# Mutating a helical minibinder against a Motiliproteus DUF3630 protein

The starting design was a 90-residue helical minibinder against a DUF3630 family protein from Motiliproteus.

Target sequence: MTQTSTERHPDIEIYIKQRSVEQISTWLEAEFDRLELLQQRGQTYRYQANLDGTQIPITLIDRAAKDFSSLWFDSDSTRWPQDRDCARQACQQLETEIRCIASGWNEGDEPDEWWSIKDSGEQLILWRG

Starting design: GEEEEEVSESRFEIRKAFYEFLKKSGFTYEDARLLERLIRLYVLLKLGDDEEETIKKMRAVVEALKAKMPEEERERFEELYEEMLRRALQ

Predicted starting complex, target first:
Amino acid sequence: MTQTSTERHPDIEIYIKQRSVEQISTWLEAEFDRLELLQQRGQTYRYQANLDGTQIPITLIDRAAKDFSSLWFDSDSTRWPQDRDCARQACQQLETEIRCIASGWNEGDEPDEWWSIKDSGEQLILWRG
Amino acid sequence: GEEEEEVSESRFEIRKAFYEFLKKSGFTYEDARLLERLIRLYVLLKLGDDEEETIKKMRAVVEALKAKMPEEERERFEELYEEMLRRALQ
């Protein structure tokens, strides 16, 4: 399927169901040219990744929500134009449910609407966790 | 564990309060993502991350969000932020 979005978000954030820091970092090492752990404080891991000469700050919060870890790419220079694009690839590679915020501020949006992305499909859910 | 669940619940409550407030002010999807950055910084602060640097980043996001809302709503937004900050520093 060809990605045809003309809008690129300034950053990327996804939530990953029940995967360890090691599982997530192993995926990140495969996804980027280089990954360096700069700091760990408790359940927070800060990395610097390199992709095509661009440095990308990454923050992983292990178990940021019940059953989910959050992964934030503070850059518009990843391979993914938007959260949902990243979530699809993460779902494929980590073989687990990935969630990302689905709401905008457009007509009909709700603040707790999220995409739930699984190998079985993608659906909008209300996530209160 | 129990601490992670408490942070998650607090995070959801704060996100909802901010989002409802900002939605009434007519914010864009990009502004909603700025709010998520603020919430993320709140979680980092609550978890004991670099307090001074994190608060500095939070202030920058708060000012960016305030600049996009009507002037009469800015003080109410600031009050909400101060309460969030107080909870994080308890």

Every structure and binding outcome here came from computation rather than experiment.

Binder helix 1 lay along target loops, with F12 against D112 and R128. Helix 2 ran from target W105 across the strands bearing E13, W72 and I61, and the following loop reached target R46. Each round mutated the template, meaning the best design so far.

## Helices 2 and 3 at the target's strands

Round 1 made E36M in helix 2 and K57E in helix 3. E36 had packed on target I101 close to the like-charged E13, and K57 had sat near target R46. The pair gave a predicted gain and became the template. M36 still packed on I101, while E57 held no steady contact. Relief of charge repulsion at either site was a plausible cause.

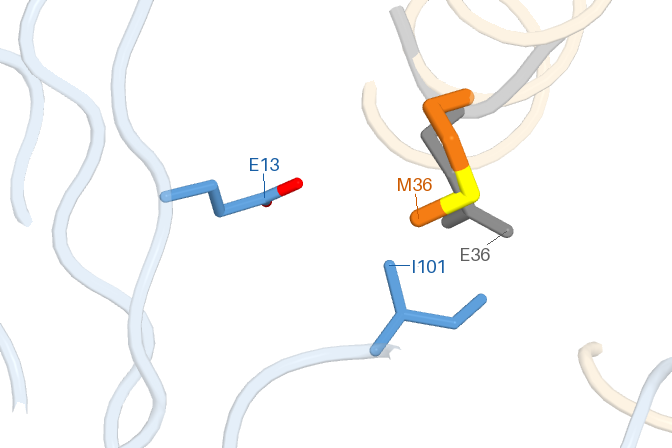
E36M near target E13 and I101, with the old side chain gray, the new one orange and target residues blue. Here and below, any dashes link polar atoms that lie close in one sampled model; the description keeps to bonds found in a majority of the models.

## Helix 1 and the rim of the interface

Round 2 tried S8T and A32K. S8 had only grazed the target around K66 and G129, and A32 in helix 2 had packed on target W105. The change was predicted to be neutral and was dropped. T8 packed on target G129, and K32 added G104 and a hydrogen bond to the W105 backbone, but contacts lost by binder R11 and L47 may have offset these.

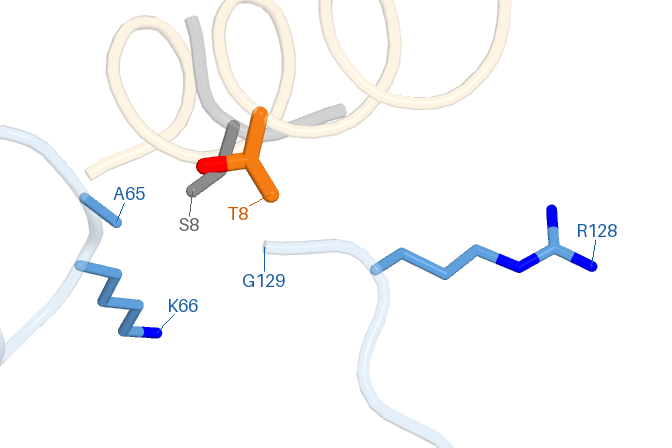
S8T with target A65, K66, R128 and G129.

Round 3 combined F12Y with the loop mutation D49H. F12 had packed on target P111, D112 and R128, while D49 had touched target R41 and formed a salt bridge with R46. The calculation showed no preference, so the template stayed. Y12 kept D112 and R128, and H49 hydrogen-bonded to T44 and the R41 backbone. Retaining a ring at 12 and a polar group at 49 probably made the swaps tolerable.

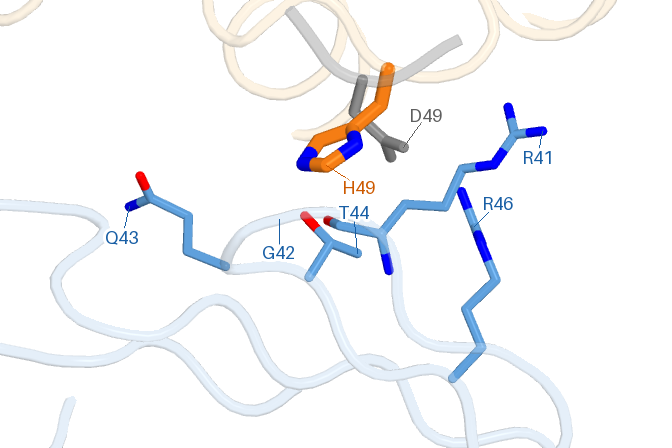
D49H with target R41, G42, Q43, T44 and R46.

Round 4 introduced Y19L and V43L. Y19 had packed on target P111 and hydrogen-bonded to the D109 backbone, and V43 in helix 2 had touched target I61. A predicted loss ruled the pair out. L43 additionally reached A64, and L19 kept P111 but had no hydroxyl for the hydrogen bond, a possible source of the cost.

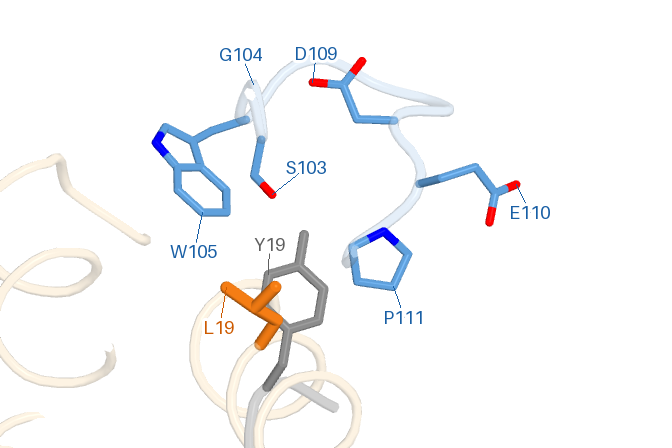
Y19L with target G104, W105, D109 and P111.

## Helix 2 and its flanking segments

Round 5 paired K23N in helix 1 with L44Y in helix 2. K23 had brushed target D109, and L44 had packed on target T44 and I61. The variant was strongly disfavored by the calculation and discarded. It could not be placed reliably on the target; tyrosine may have been too bulky against these strands.

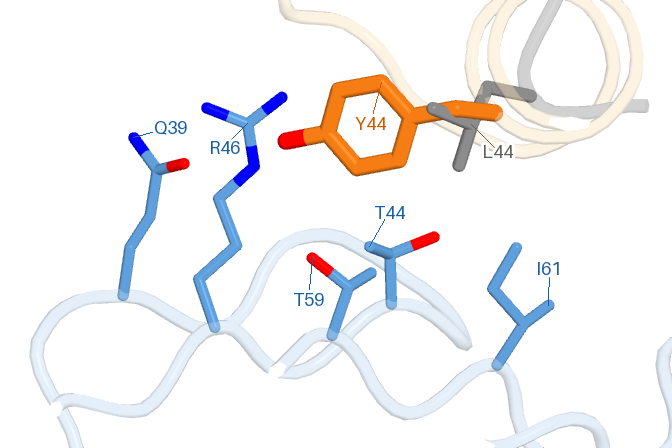
L44Y with target Q39, T44, R46, T59 and I61.

Round 6 made E5D in helix 1 and F27I in the loop after it. E5 had formed a salt bridge with target K66, whereas F27 had no steady partner in this template. Predicted binding hardly moved, and neither was kept. The shorter D5 lost the bridge and I27 merely skimmed target W105, suggesting that these edge positions contributed little.

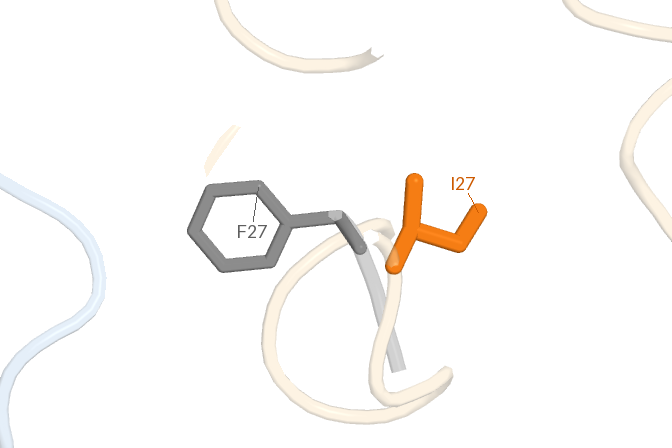
F27I, with the old binder laid onto the new pose and no target residue near enough to draw.

Round 7 tested R40Y and D49M. R40 had packed on target W72 and paired with E13, and D49 had paired with target R46. The mutations were predicted to destabilize the complex severely and were rejected. No dependable pose emerged, perhaps because both charged partners of the target's strands were removed together.

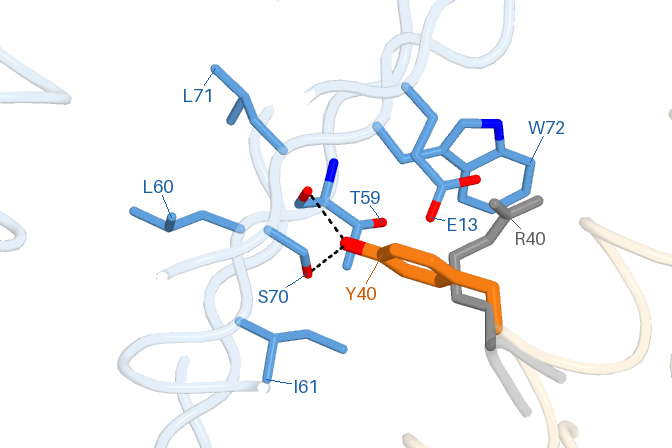
R40Y with target E13, I61, W72 and neighboring residues.

Round 8 brought Y29I and L44V, both in helix 2. Y29 had hydrogen-bonded to target H9 and packed on H9, P10 and W105; L44 had rested on target T44 and I61. The calculation favored this pair, which entered the template. I29 made only glancing contact and V44 kept I61, while binder R37 regained target W72 and D49 traded its R46 bridge for the G42–Q43 turn. Smaller side chains may have let the helix settle differently.

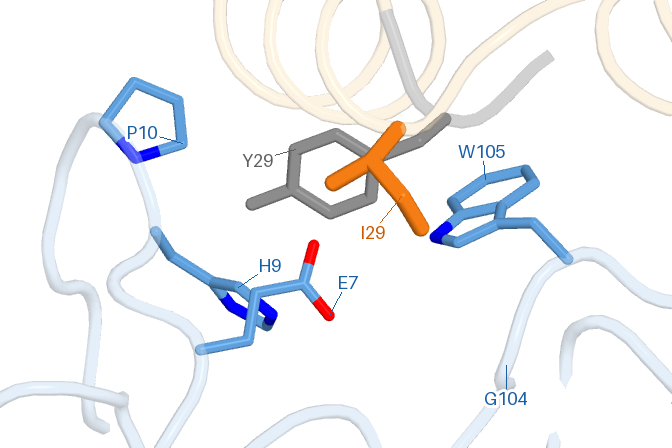
Y29I with target E7, H9, P10, G104 and W105.

## The binder loop and the target's R41–R46 segment

Round 9 applied D49K and E57R. D49 had nestled against target R41 and G42, hydrogen-bonding to the Q43 backbone and T44, and E57 had by now formed a salt bridge with target R46. The predicted loss was large, and the template was retained. The binding mode became uncertain, plausibly because the new positive charges faced the target's arginines.

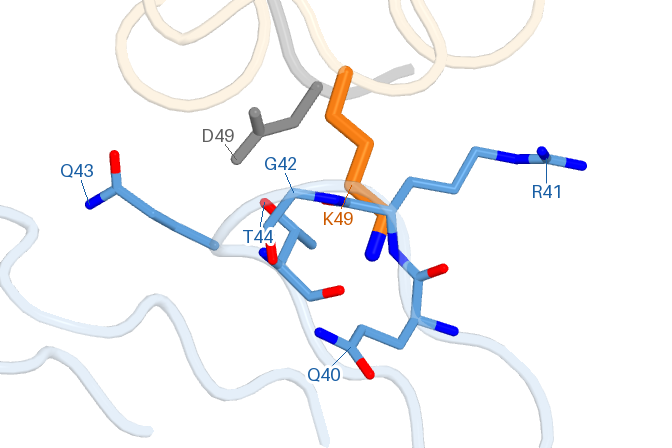
D49K laid onto the earlier design's pose, with target Q40 through T44.

Round 10 restored two original residues through M36E and V44L. M36 had lightly touched target E13 and W105, and V44 had packed on target I61. The reversal was predicted to be deleterious and was not adopted. E36 made little contact and L44 still met I61, but binder D49 slipped from the G42–Q43 turn. This mirrored round 8 and hinted that size at 44 influenced the loop, although the restored negative charge could also have mattered.

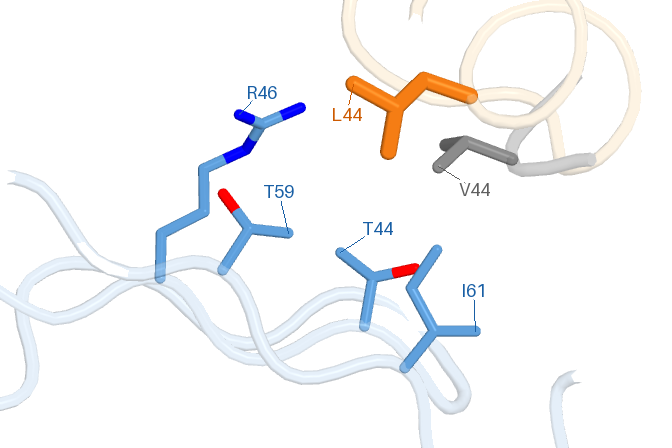
V44L with target T44, R46, T59 and I61.

Round 11 made K23A and D49I. K23 had lacked a steady contact, while D49 had been hydrogen-bonded to target Q43 and T44. The calculation heavily disfavored the variant, and it was set aside. Its position on the target was unresolved. Isoleucine could not supply the side-chain hydrogen bonding of aspartate or histidine, though K23 had also been replaced in another steep loss.

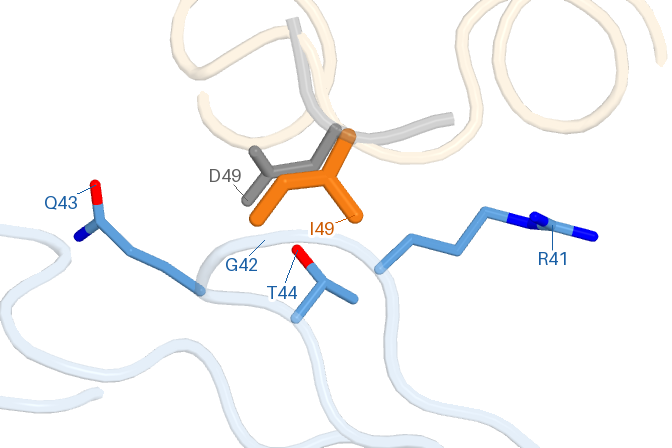
D49I laid onto the earlier design's pose, with target R41 through T44.

## Helices 1 and 2 around the target's W105 and P111 loop

Round 12 changed helix 1 with F12L and K16M. F12 had covered target P111, D112 and R128, and K16 had packed on P111. Both were dropped after a large predicted loss. M16 still touched P111, but L12 did not. Leucine may have covered the patch less well than a ring, or the lysine's charge may have been missed beside this acidic loop.

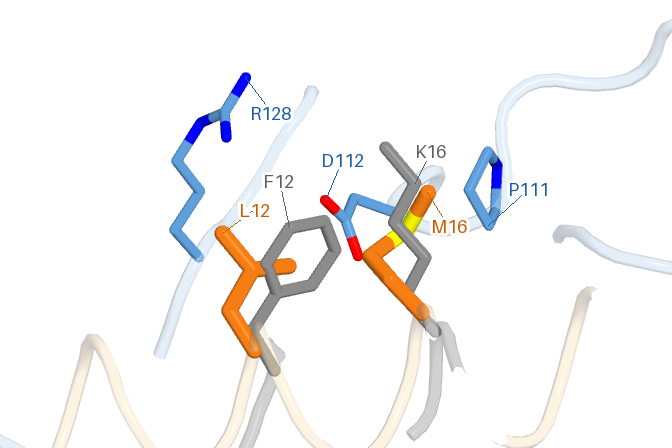
F12L and K16M with target P111, D112 and R128.

Round 13 made A32I and R33K. A32 had touched target W105, and R33 had packed on target P10 and formed salt bridges with D11 and D83. The pair was predicted to stabilize the complex and was carried forward. I32 extended to G104, while K33 preserved the bridges, packed on H9 and hydrogen-bonded to the D11 backbone. Broader packing without sacrificing charge likely helped.

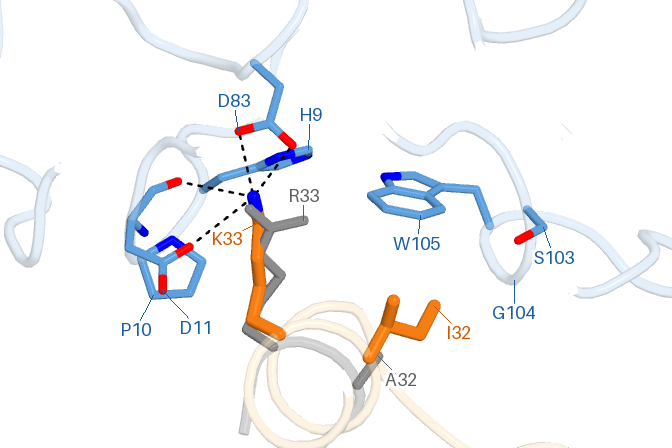
R33K and A32I with target H9, P10, D11, D83, G104 and W105.

Round 14 tried E4V and R15K in helix 1. E4 had packed on target A65 and K66, and R15 had hydrogen-bonded to the backbones of target P111 and R128. With the outcome predicted to be neutral, the template stood. V4 had no lasting contact and K15 only loose ones, so those interactions appeared dispensable here.

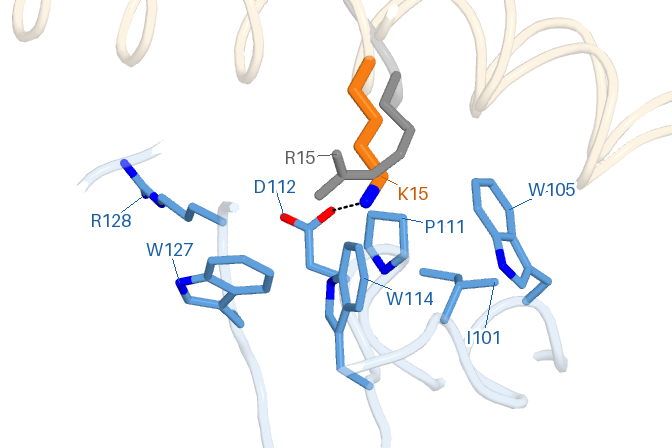
R15K with target I101, P111, D112, W114 and R128.

Round 15 combined R11K and I32Y. R11 in helix 1 had hydrogen-bonded to the backbones of target A64 and G129, and I32 had packed on target G104 and W105. These mutations were predicted to be beneficial and joined the template. K11 kept the G129 bond, Y32 reached I101, and binder S8 and Y19 gained hydrogen bonds to the target backbone. The larger ring may have filled this surface better.

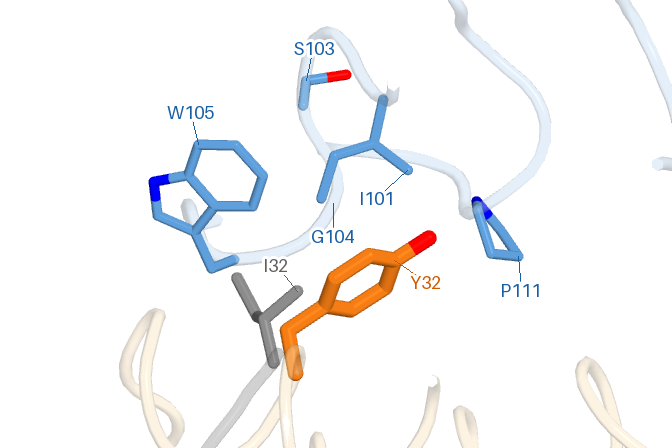
I32Y with target I101, S103, G104, W105 and P111.

Round 16 made F12V and R15H. F12 had spanned target P111, D112 and R128, with R15 bonded to the P111 and R128 backbones. A large predicted loss left the template unchanged. V12 retained only R128, and H15 packed on P111 without those hydrogen bonds. Since lysine had been tolerated at 15, the lost ring at 12 was a likely cause, though weaker charge at 15 could have contributed.

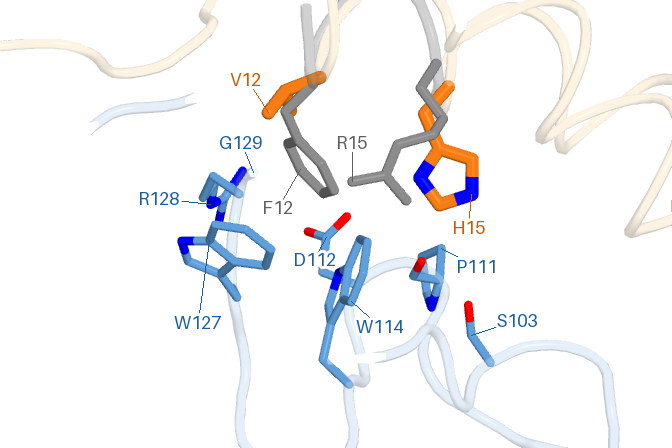
R15H and F12V with target P111, D112, W114, R128 and G129.

## What the target wants

The round 15 design was the best overall, carrying R11K, Y29I, A32Y, R33K, E36M, L44V and K57E. Its interface was confidently modelled, and its predicted binding was far better than the start's.

Final design: GEEEEEVSESKFEIRKAFYEFLKKSGFTIEDYKLLMRLIRLYVVLKLGDDEEETIKEMRAVVEALKAKMPEEERERFEELYEEMLRRALQ

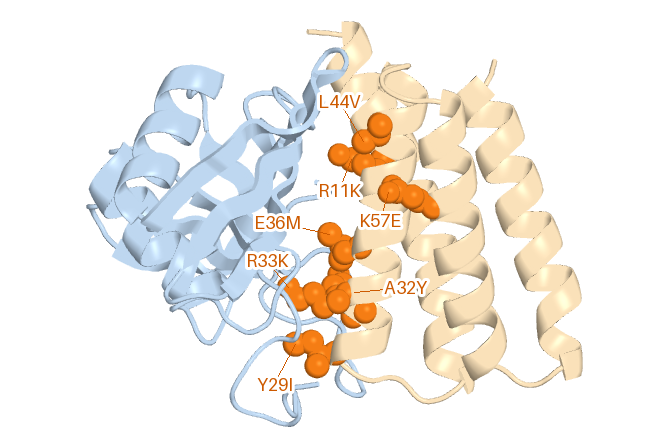
The final complex, with the target pale blue, the binder pale orange and side chains differing from the start as orange spheres.

Mutations always came in pairs, so individual preferences remained inferences. On helix 1, the predictions favored an aromatic ring at 12 against target P111, D112 and R128, supported by positive residues at 15 and 16 and tyrosine at 19.

On helix 2, they favored tyrosine at 32 over target I101, G104 and W105, isoleucine at 29, uncharged methionine at 36 and compact valine at 44 against target I61. Positive residues at 33, 37 and 40 matched target D11 and D83, D74, and E13, respectively. Beyond that helix, the preference was for aspartate or histidine at 49 to hydrogen-bond with target T44, and glutamate at 57 facing R46.

The calculation argued against aliphatic residues at 12, bulk at 44, negative charge at 36, loss of R40, hydrophobic residues at 49, and lysine or arginine facing the target's R41 and R46.